User: The target is the DUF4440 domain-containing protein from Chitinibacteraceae, and the binder is a nanobody.
Target sequence: MQTANLLDQLRTAEVRLHGTQIRQDHEQLCQLLHANFVEIGRTGLQFDRANIIEALKVETPYRVWSQDYELQVFSPELVLLRYKSAKLLDDDQLANCAVRSSIWKLEAENWQMIFHQGTAIEAFKKTQNYS
Starting design: QVQLQESGGGLVQAGGSLRLSCAASGNISSSDVMGWYRQAPGKEREFVAGIFGNGKTEYADSVKGRFTISRDNAKNTVYLQMNSLKPEDTAVYYCAVISVSESLGGAGDNYWGQGTQVTVSS

Predicted complex (target, then binder):
């Protein structure tokens, strides 16, 4: 698979995980998250797969903005995705800005996220505006 | 809005104990994490302990075995029992409600108390 095609595929999967439809869908989360998934949040707290799946069932929806995706390929089955994220406010401003790293592992022809980490950063400028 | 009210800080001799309490008001999901962070002068705020709605706990290595976090879901209150206190535990302790919404690239809001001072004298 070409690196550009894989970048687009995994960016799309990552963006789906930002959306309420997927975040509240137990079966989709189980398909996208590796059984051993762990995350370290922006505040240093560690979350595991079971905690995330249970908690997201009652999440209040909000909008995520993300940009500046970069892919590093370690092997045909193991990659690192990095990007910037933020809460997109009603006035088109960004809050809770972070840089993110996720590790994706190919298992039985399906890519699953096995690790995610966020680090809080100062606000960044959006690279594009769409209506 | 979520409001957090801390209590239980104070001055204690090394080797002593304190119990911190934090009551939360407002809309808190039962799946949000309640926890404690601390900040000593000139240092960054650091994680101390957290407890999930299902009772799972996490601790910073520096406090494992000495501190115990617990939660009363009926009162939306989190407690931190701090035993065998050391001078390096001296800090302002902040109660927090950490939204799971920050997970998986999310950017949900977190809530913080005003802090309570803990001073451990040698």
Nothing here is measured: the structures are computed, and each call on binding reflects how a structure prediction model scores the interface. Numbering runs sequentially along each chain. What does F52W + K56R, both in CDR2, do?

Advisor: In the starting design, F52 rests against the target's F47 and N51, while K56 forms a salt bridge with target D48 and a hydrogen bond to N51. The variant is level with the starting design by the score, so neither substitution is carried forward. W52 keeps both neighbours, and R56 keeps the salt bridge and hydrogen bond while also lying against N51. Each swap preserves the side chain's character, aromatic or positive, which may be why little changes.

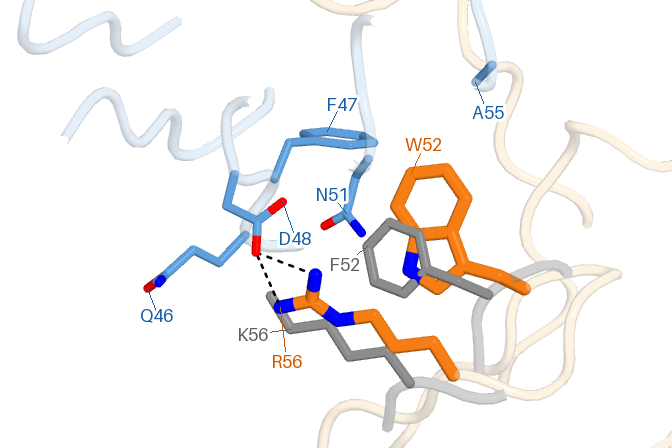
Close-up of F52W + K56R, with the old side chains gray, the new ones orange and target residues including F47, D48 and N51 blue. Each close-up shows one of several predicted models, with close polar atoms joined by dashes; the text follows the consensus of the predictions, so the two can differ.

User: What about L104F, in the middle of CDR3?

Advisor: L104 sits against the target's L33, F37 and I52, and its backbone hydrogen-bonds to E39. Predicted affinity is essentially unchanged, and L104 stays in the running best. F104 keeps all of those contacts and adds L17 and L56, with further backbone hydrogen bonds to H18 and Y83. This nonpolar patch probably accepts either large hydrophobic side chain, though the extra contacts bring no predicted gain.

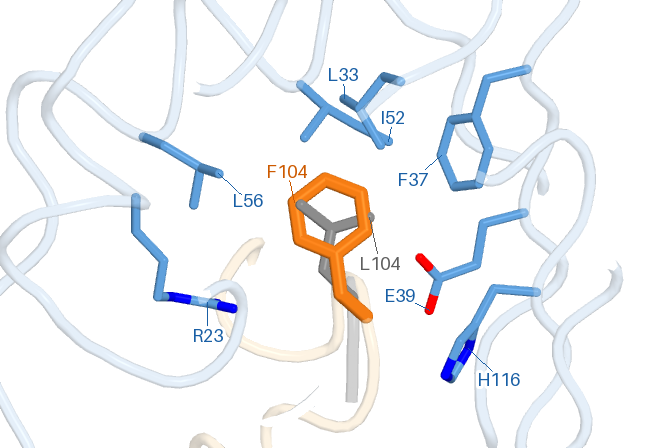
Close-up of L104F beside target residues L33, F37, I52 and L56.

User: And S103R + L104E, neighbours in CDR3?

Advisor: The backbone of S103 hydrogen-bonds to target R23 and its side chain touches I52; L104 fills the nonpolar patch just described. By the score this variant ties with the running best, and neither substitution is kept. R103 reaches F47, I52 and A55 and hydrogen-bonds to N51, while E104 still touches L17, L33 and I52. Elsewhere, the binder's K56 loses its salt bridge with D48. Gains and losses may cancel, but the pair can't be separated.

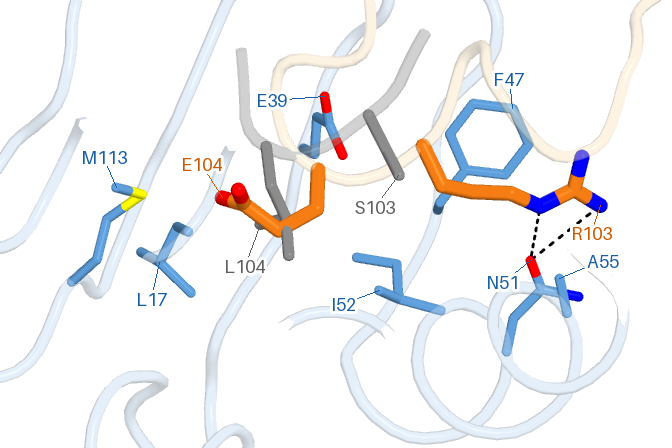
Close-up of S103R + L104E, with target residues E39, F47, N51 and I52 among those drawn.

User: Next is E102I + G106A, also in CDR3. How does it fare?

Advisor: E102 forms a salt bridge with target R42, hydrogen-bonds to that residue's backbone, and lies against G41, R42 and F47. The backbones of both E102 and G106 hydrogen-bond to target R100. The variant is predicted to bind much more weakly, so the running best is unchanged. I102 only grazes E39 and R100, while A106 keeps its backbone bond. An uncharged isoleucine can't pair with R42, which probably contributes, but the share due to G106A is unresolved.

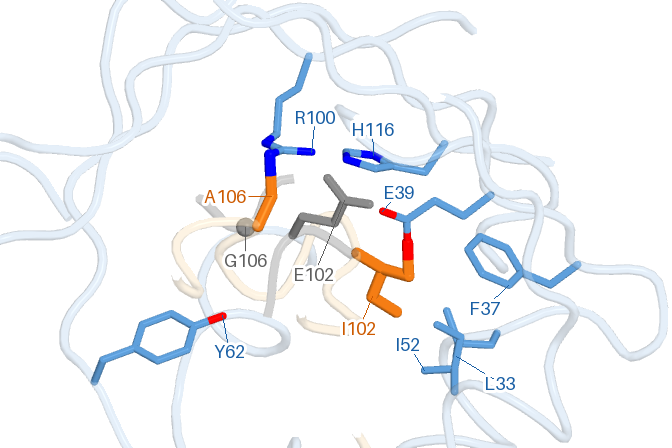
Close-up of E102I + G106A, with the old binder laid onto the new pose near target residues E39, Y62 and R100.

User: Then V100M + A107P, towards either end of CDR3?

Advisor: V100 lies against the target's F47, I52 and A55. A107 touches A86 and K87, and its backbone hydrogen-bonds to Y62 and N96. This variant is superior by the score, and both substitutions are carried forward. M100 keeps its neighbours and adds N51; P107 touches Y62, V64 and K87 and retains the bond to N96, though not the one to Y62. Larger nonpolar side chains may cover more of the target here, but the gain can't be assigned to either one.

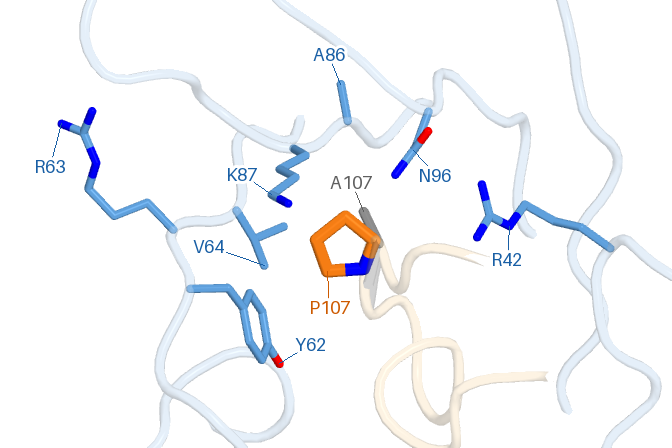
Close-up of A107P beside target residues Y62, V64, K87 and N96.

User: With M100 and P107 in place, what does G106A do by itself?

Advisor: G106 has no side chain to offer, but its backbone hydrogen-bonds to target R100. Predicted affinity decreases, and G106 stays. A106 touches Y62 instead and loses the bond to R100, as does the backbone of the binder's E102. New contacts from L104 and G105 to L17, H18 and S85 don't make up for it in the score. Even one added methyl group may be enough to shift the loop.

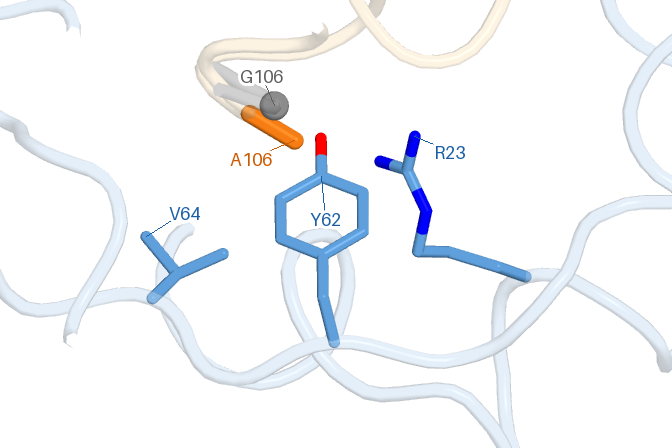
Close-up of G106A beside target residues R23, Y62 and V64.

User: And G105D, one position earlier?

Advisor: The backbone of G105 hydrogen-bonds to target H116. G105D is inferior by the score, and by a wide margin, so it is dropped. D105 does gain contacts: it touches H18 and H116 and hydrogen-bonds to Y83 and H116. It also brings a negative charge close to the target's E14 and E39, and that repulsion is a likely reason for the loss.

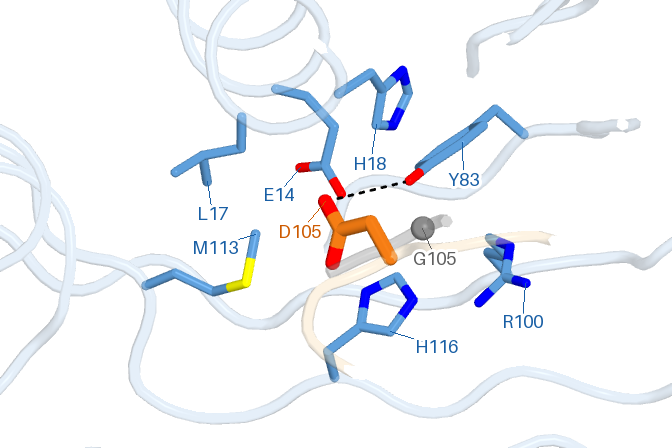
Close-up of G105D, with target residues E14, H18, Y83 and H116 among those drawn.

User: What happens with F52P + L104S, one in CDR2 and one in CDR3?

Advisor: F52 rests against the target's F47 and N51, and L104 against L33, F37 and I52. The variant is predicted to bind far worse, and neither substitution is kept. P52 has no lasting contact with the target, and S104 reaches only L17, although its backbone still bonds to E39. Both swaps remove a large hydrophobic side chain, a plausible cause, but this pair can't show how the loss divides.

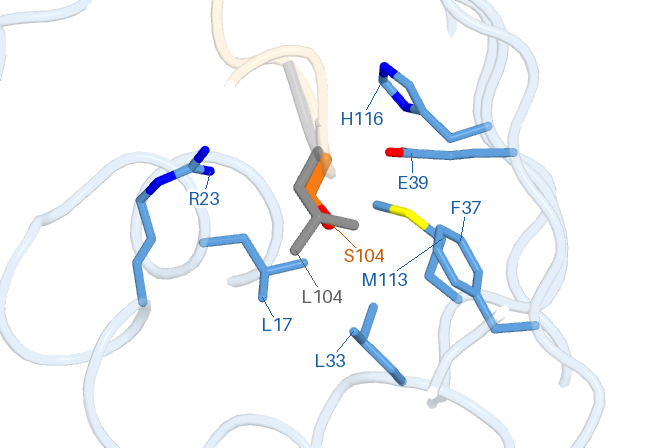
Close-up of L104S from the F52P + L104S variant, near target residues L17, L33, F37 and E39.

User: And L104S alone?

Advisor: The old contacts are the same: L33, F37 and I52 on the target, plus the backbone bond to E39. Again the predicted drop in affinity is large, and L104 remains. S104 keeps only backbone hydrogen bonds, to R23 and E39. Serine is probably too small and polar to fill the nonpolar patch; the longer E104 tried earlier still touched part of it. So L104S is damaging by itself, while the effect of F52P remains unknown.

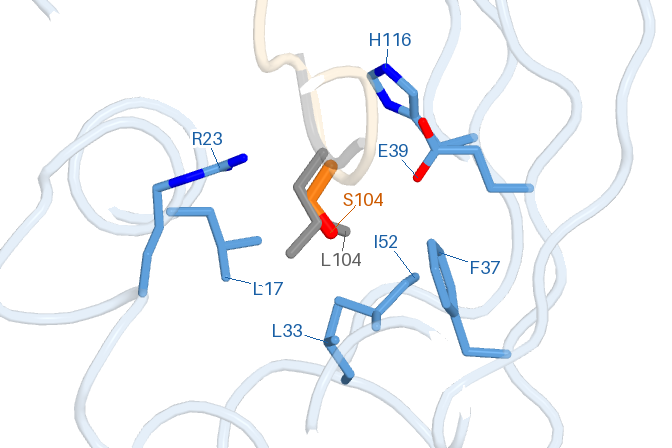
Close-up of L104S as a single substitution, near target residues L33, F37, E39 and I52.

User: How about L104I + G105L?

Advisor: L104 holds the nonpolar patch, and the backbone of G105 bonds to target H116. This variant falls well below the running best by the score, and both substitutions are rejected. I104 touches I52 and L56 but loses L33 and F37. L105 presses against E14, L17, H18, M113 and H116, without the former backbone bond. Bulk at 105 may push the loop out of place, though the two effects can't be told apart.

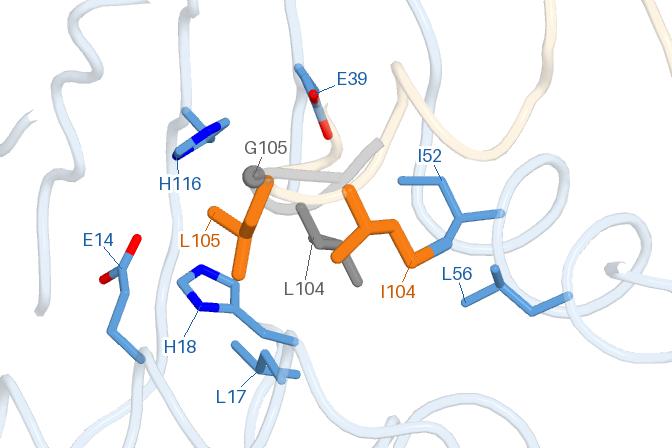
Close-up of L104I + G105L, with target residues E14, L17, H18 and I52 among those drawn.

User: What does E58A do, at the end of CDR2?

Advisor: E58 makes only marginal contact with target Q46. The variant is predicted to bind more tightly, so A58 joins M100 and P107 in the running best. A58 has no lasting contact of its own, and the binder's K56 even loses its salt bridge with D48. The contacts don't explain this gain.

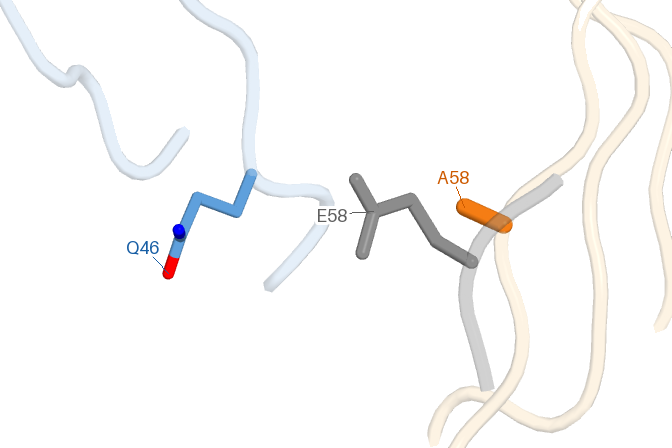
Close-up of E58A beside target residue Q46.

User: Now K56D + S103A, in CDR2 and CDR3?

Advisor: In the running best, K56 now merely brushes target N51. S103 lies against F47 and I52, with its backbone bonded to R23. Predicted affinity increases, and both substitutions are carried forward. D56 still only brushes N51, and A103 keeps every contact S103 had. The binder's E102 gains a salt bridge with R100, which may help, although it also sits near the like-charged E39. Which substitution matters is unclear.

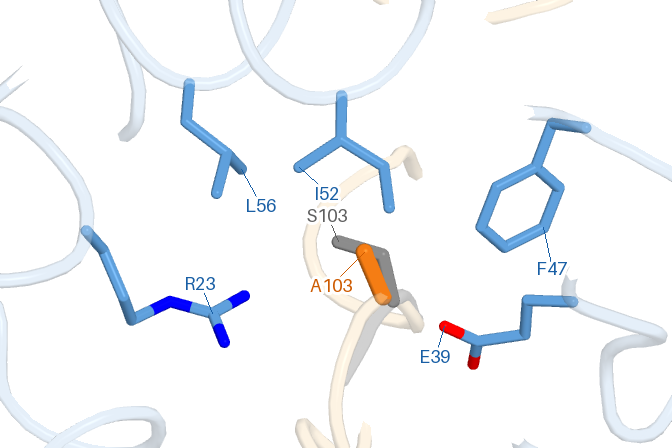
Close-up of S103A beside target residues R23, F47, I52 and L56.

User: What about S101Y + G108D in CDR3?

Advisor: The S101 side chain hydrogen-bonds to target E59 and touches E59 and Y62, while its backbone bonds to R23. The backbone of G108 bonds to R42 and N96. The variant is predicted to bind much worse, and the running best stands. Y101 swaps the bond to E59 for one to the backbone of Y62, and D108 gains a salt bridge with K87. The added bulk may disturb the loop despite these contacts, but the pair leaves the cause open.

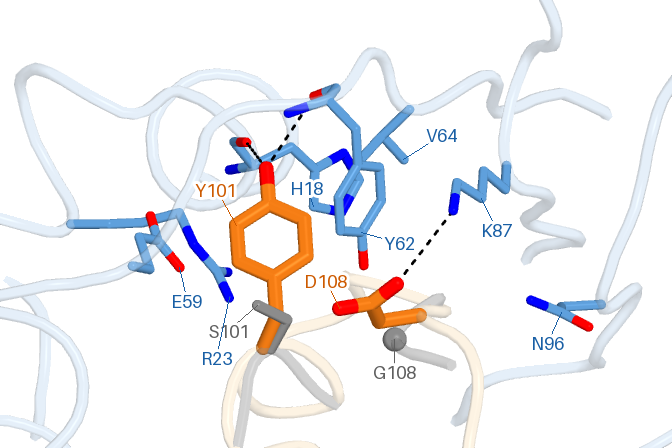
Close-up of S101Y + G108D, with target residues R23, E59, Y62 and K87 among those drawn.

User: And S31F + E102Q, in CDR1 and CDR3?

Advisor: S31 hydrogen-bonds to the backbone of target A55 and rests against it; E102 forms salt bridges with R42 and R100. This one is inferior by the score, so S31 and E102 stay. F31 spreads over E54, A55 and V58 but gives up the hydrogen bond. Q102 still bonds to the backbone of R42, but both salt bridges are gone. A neutral side chain can't pair with the two arginines, a likely factor, though S31F may also contribute.

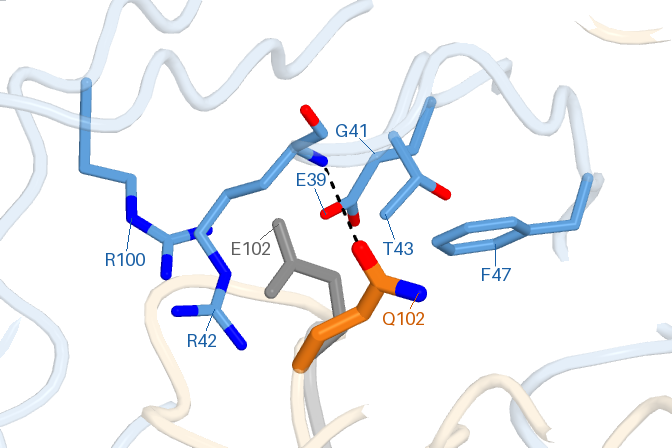
Close-up of E102Q beside target residues E39, R42, F47 and R100.

User: Then N54W + G108F, in CDR2 and CDR3?

Advisor: N54 makes only slight contact with target E54, and the backbone of G108 bonds to R42 and N96. Predicted affinity falls sharply, and neither substitution is kept. W54 rests against N51. F108 touches R42, A98, R100, G118, T119 and A120 but loses the backbone bond to R42. Meanwhile the binder's I98 loses L45, and M100 loses N51 and I52. The large ring at 108 may be displacing its neighbours, but N54W is not ruled out.

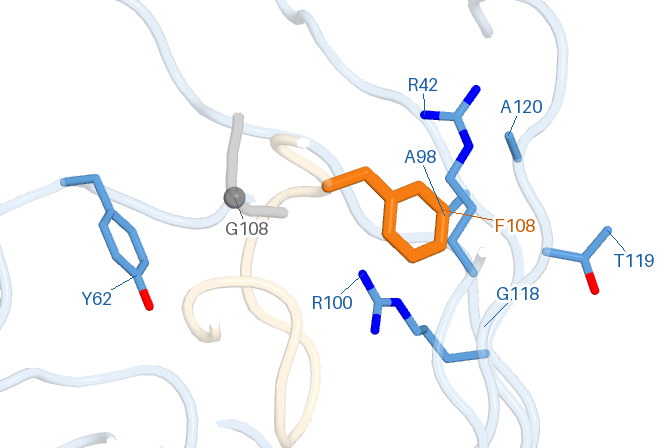
Close-up of G108F, with target residues R42, A98, R100 and T119 among those drawn.

User: And S30R + S101P, in CDR1 and CDR3?

Advisor: S30 just grazes target V58, while S101 hydrogen-bonds to E59 and touches E59 and Y62. The variant is predicted to bind far more weakly, and both substitutions are dropped. R30 rests against V58. P101 keeps its neighbours and the backbone bond to R23 but loses the hydrogen bond to E59, since proline has no hydroxyl group. That loss may matter, but the share due to S30R is unknown.

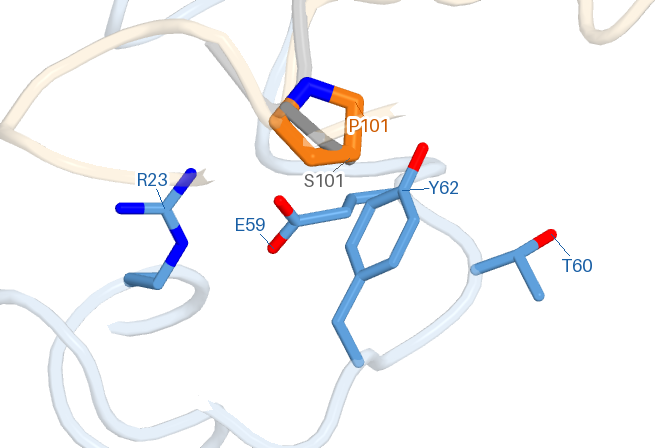
Close-up of S101P beside target residues R23, E59, T60 and Y62.

User: Which design is the overall best?

Advisor: It is the one carrying K56D, E58A, V100M, S103A and A107P, and it is predicted to bind far more tightly than the starting design.
Final design: QVQLQESGGGLVQAGGSLRLSCAASGNISSSDVMGWYRQAPGKEREFVAGIFGNGDTAYADSVKGRFTISRDNAKNTVYLQMNSLKPEDTAVYYCAVISMSEALGGPGDNYWGQGTQVTVSS

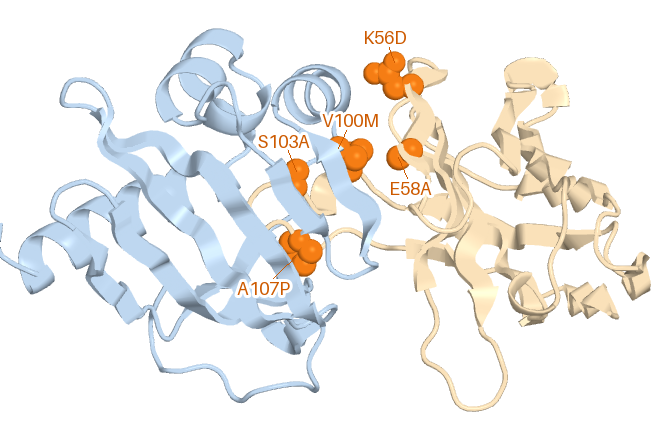
The whole final complex, with the target pale blue, the binder pale orange and the side chains that differ from the start shown as orange spheres.

User: So what does this target want from a binder?

Advisor: The predictions favor a CDR3 that combines hydrophobic, acidic and very small residues. Position 104 needs a side chain that reaches the nonpolar patch around the target's L33, F37 and I52: leucine and phenylalanine score alike, while serine is clearly unfavorable. Position 100 suits a nonpolar side chain against F47, I52 and A55; methionine there and proline at 107 arrived together, so their shares are unknown.

At 102, glutamate is the favored choice, facing the target's R42 and R100. Both variants that removed its charge score worse, though each carried a second substitution. At 101, serine bonds to E59, and neither tyrosine nor proline improves on it in the pairs tried.

Glycines 105 and 106 are best left alone: aspartate at 105 and alanine at 106 each lower predicted affinity without a partner. G108 looks similar, but its evidence comes only from pairs. Extra contacts there are no guarantee of a better score, and a negative charge near E14 and E39 is best avoided.

CDR2 is less clear. Alanine is favored over glutamate at 58 for no visible reason, and aspartate at 56 is accepted alongside alanine at 103. In CDR1, serine at 31 is worth keeping for its bond to the backbone of A55, though its replacement was never tested alone.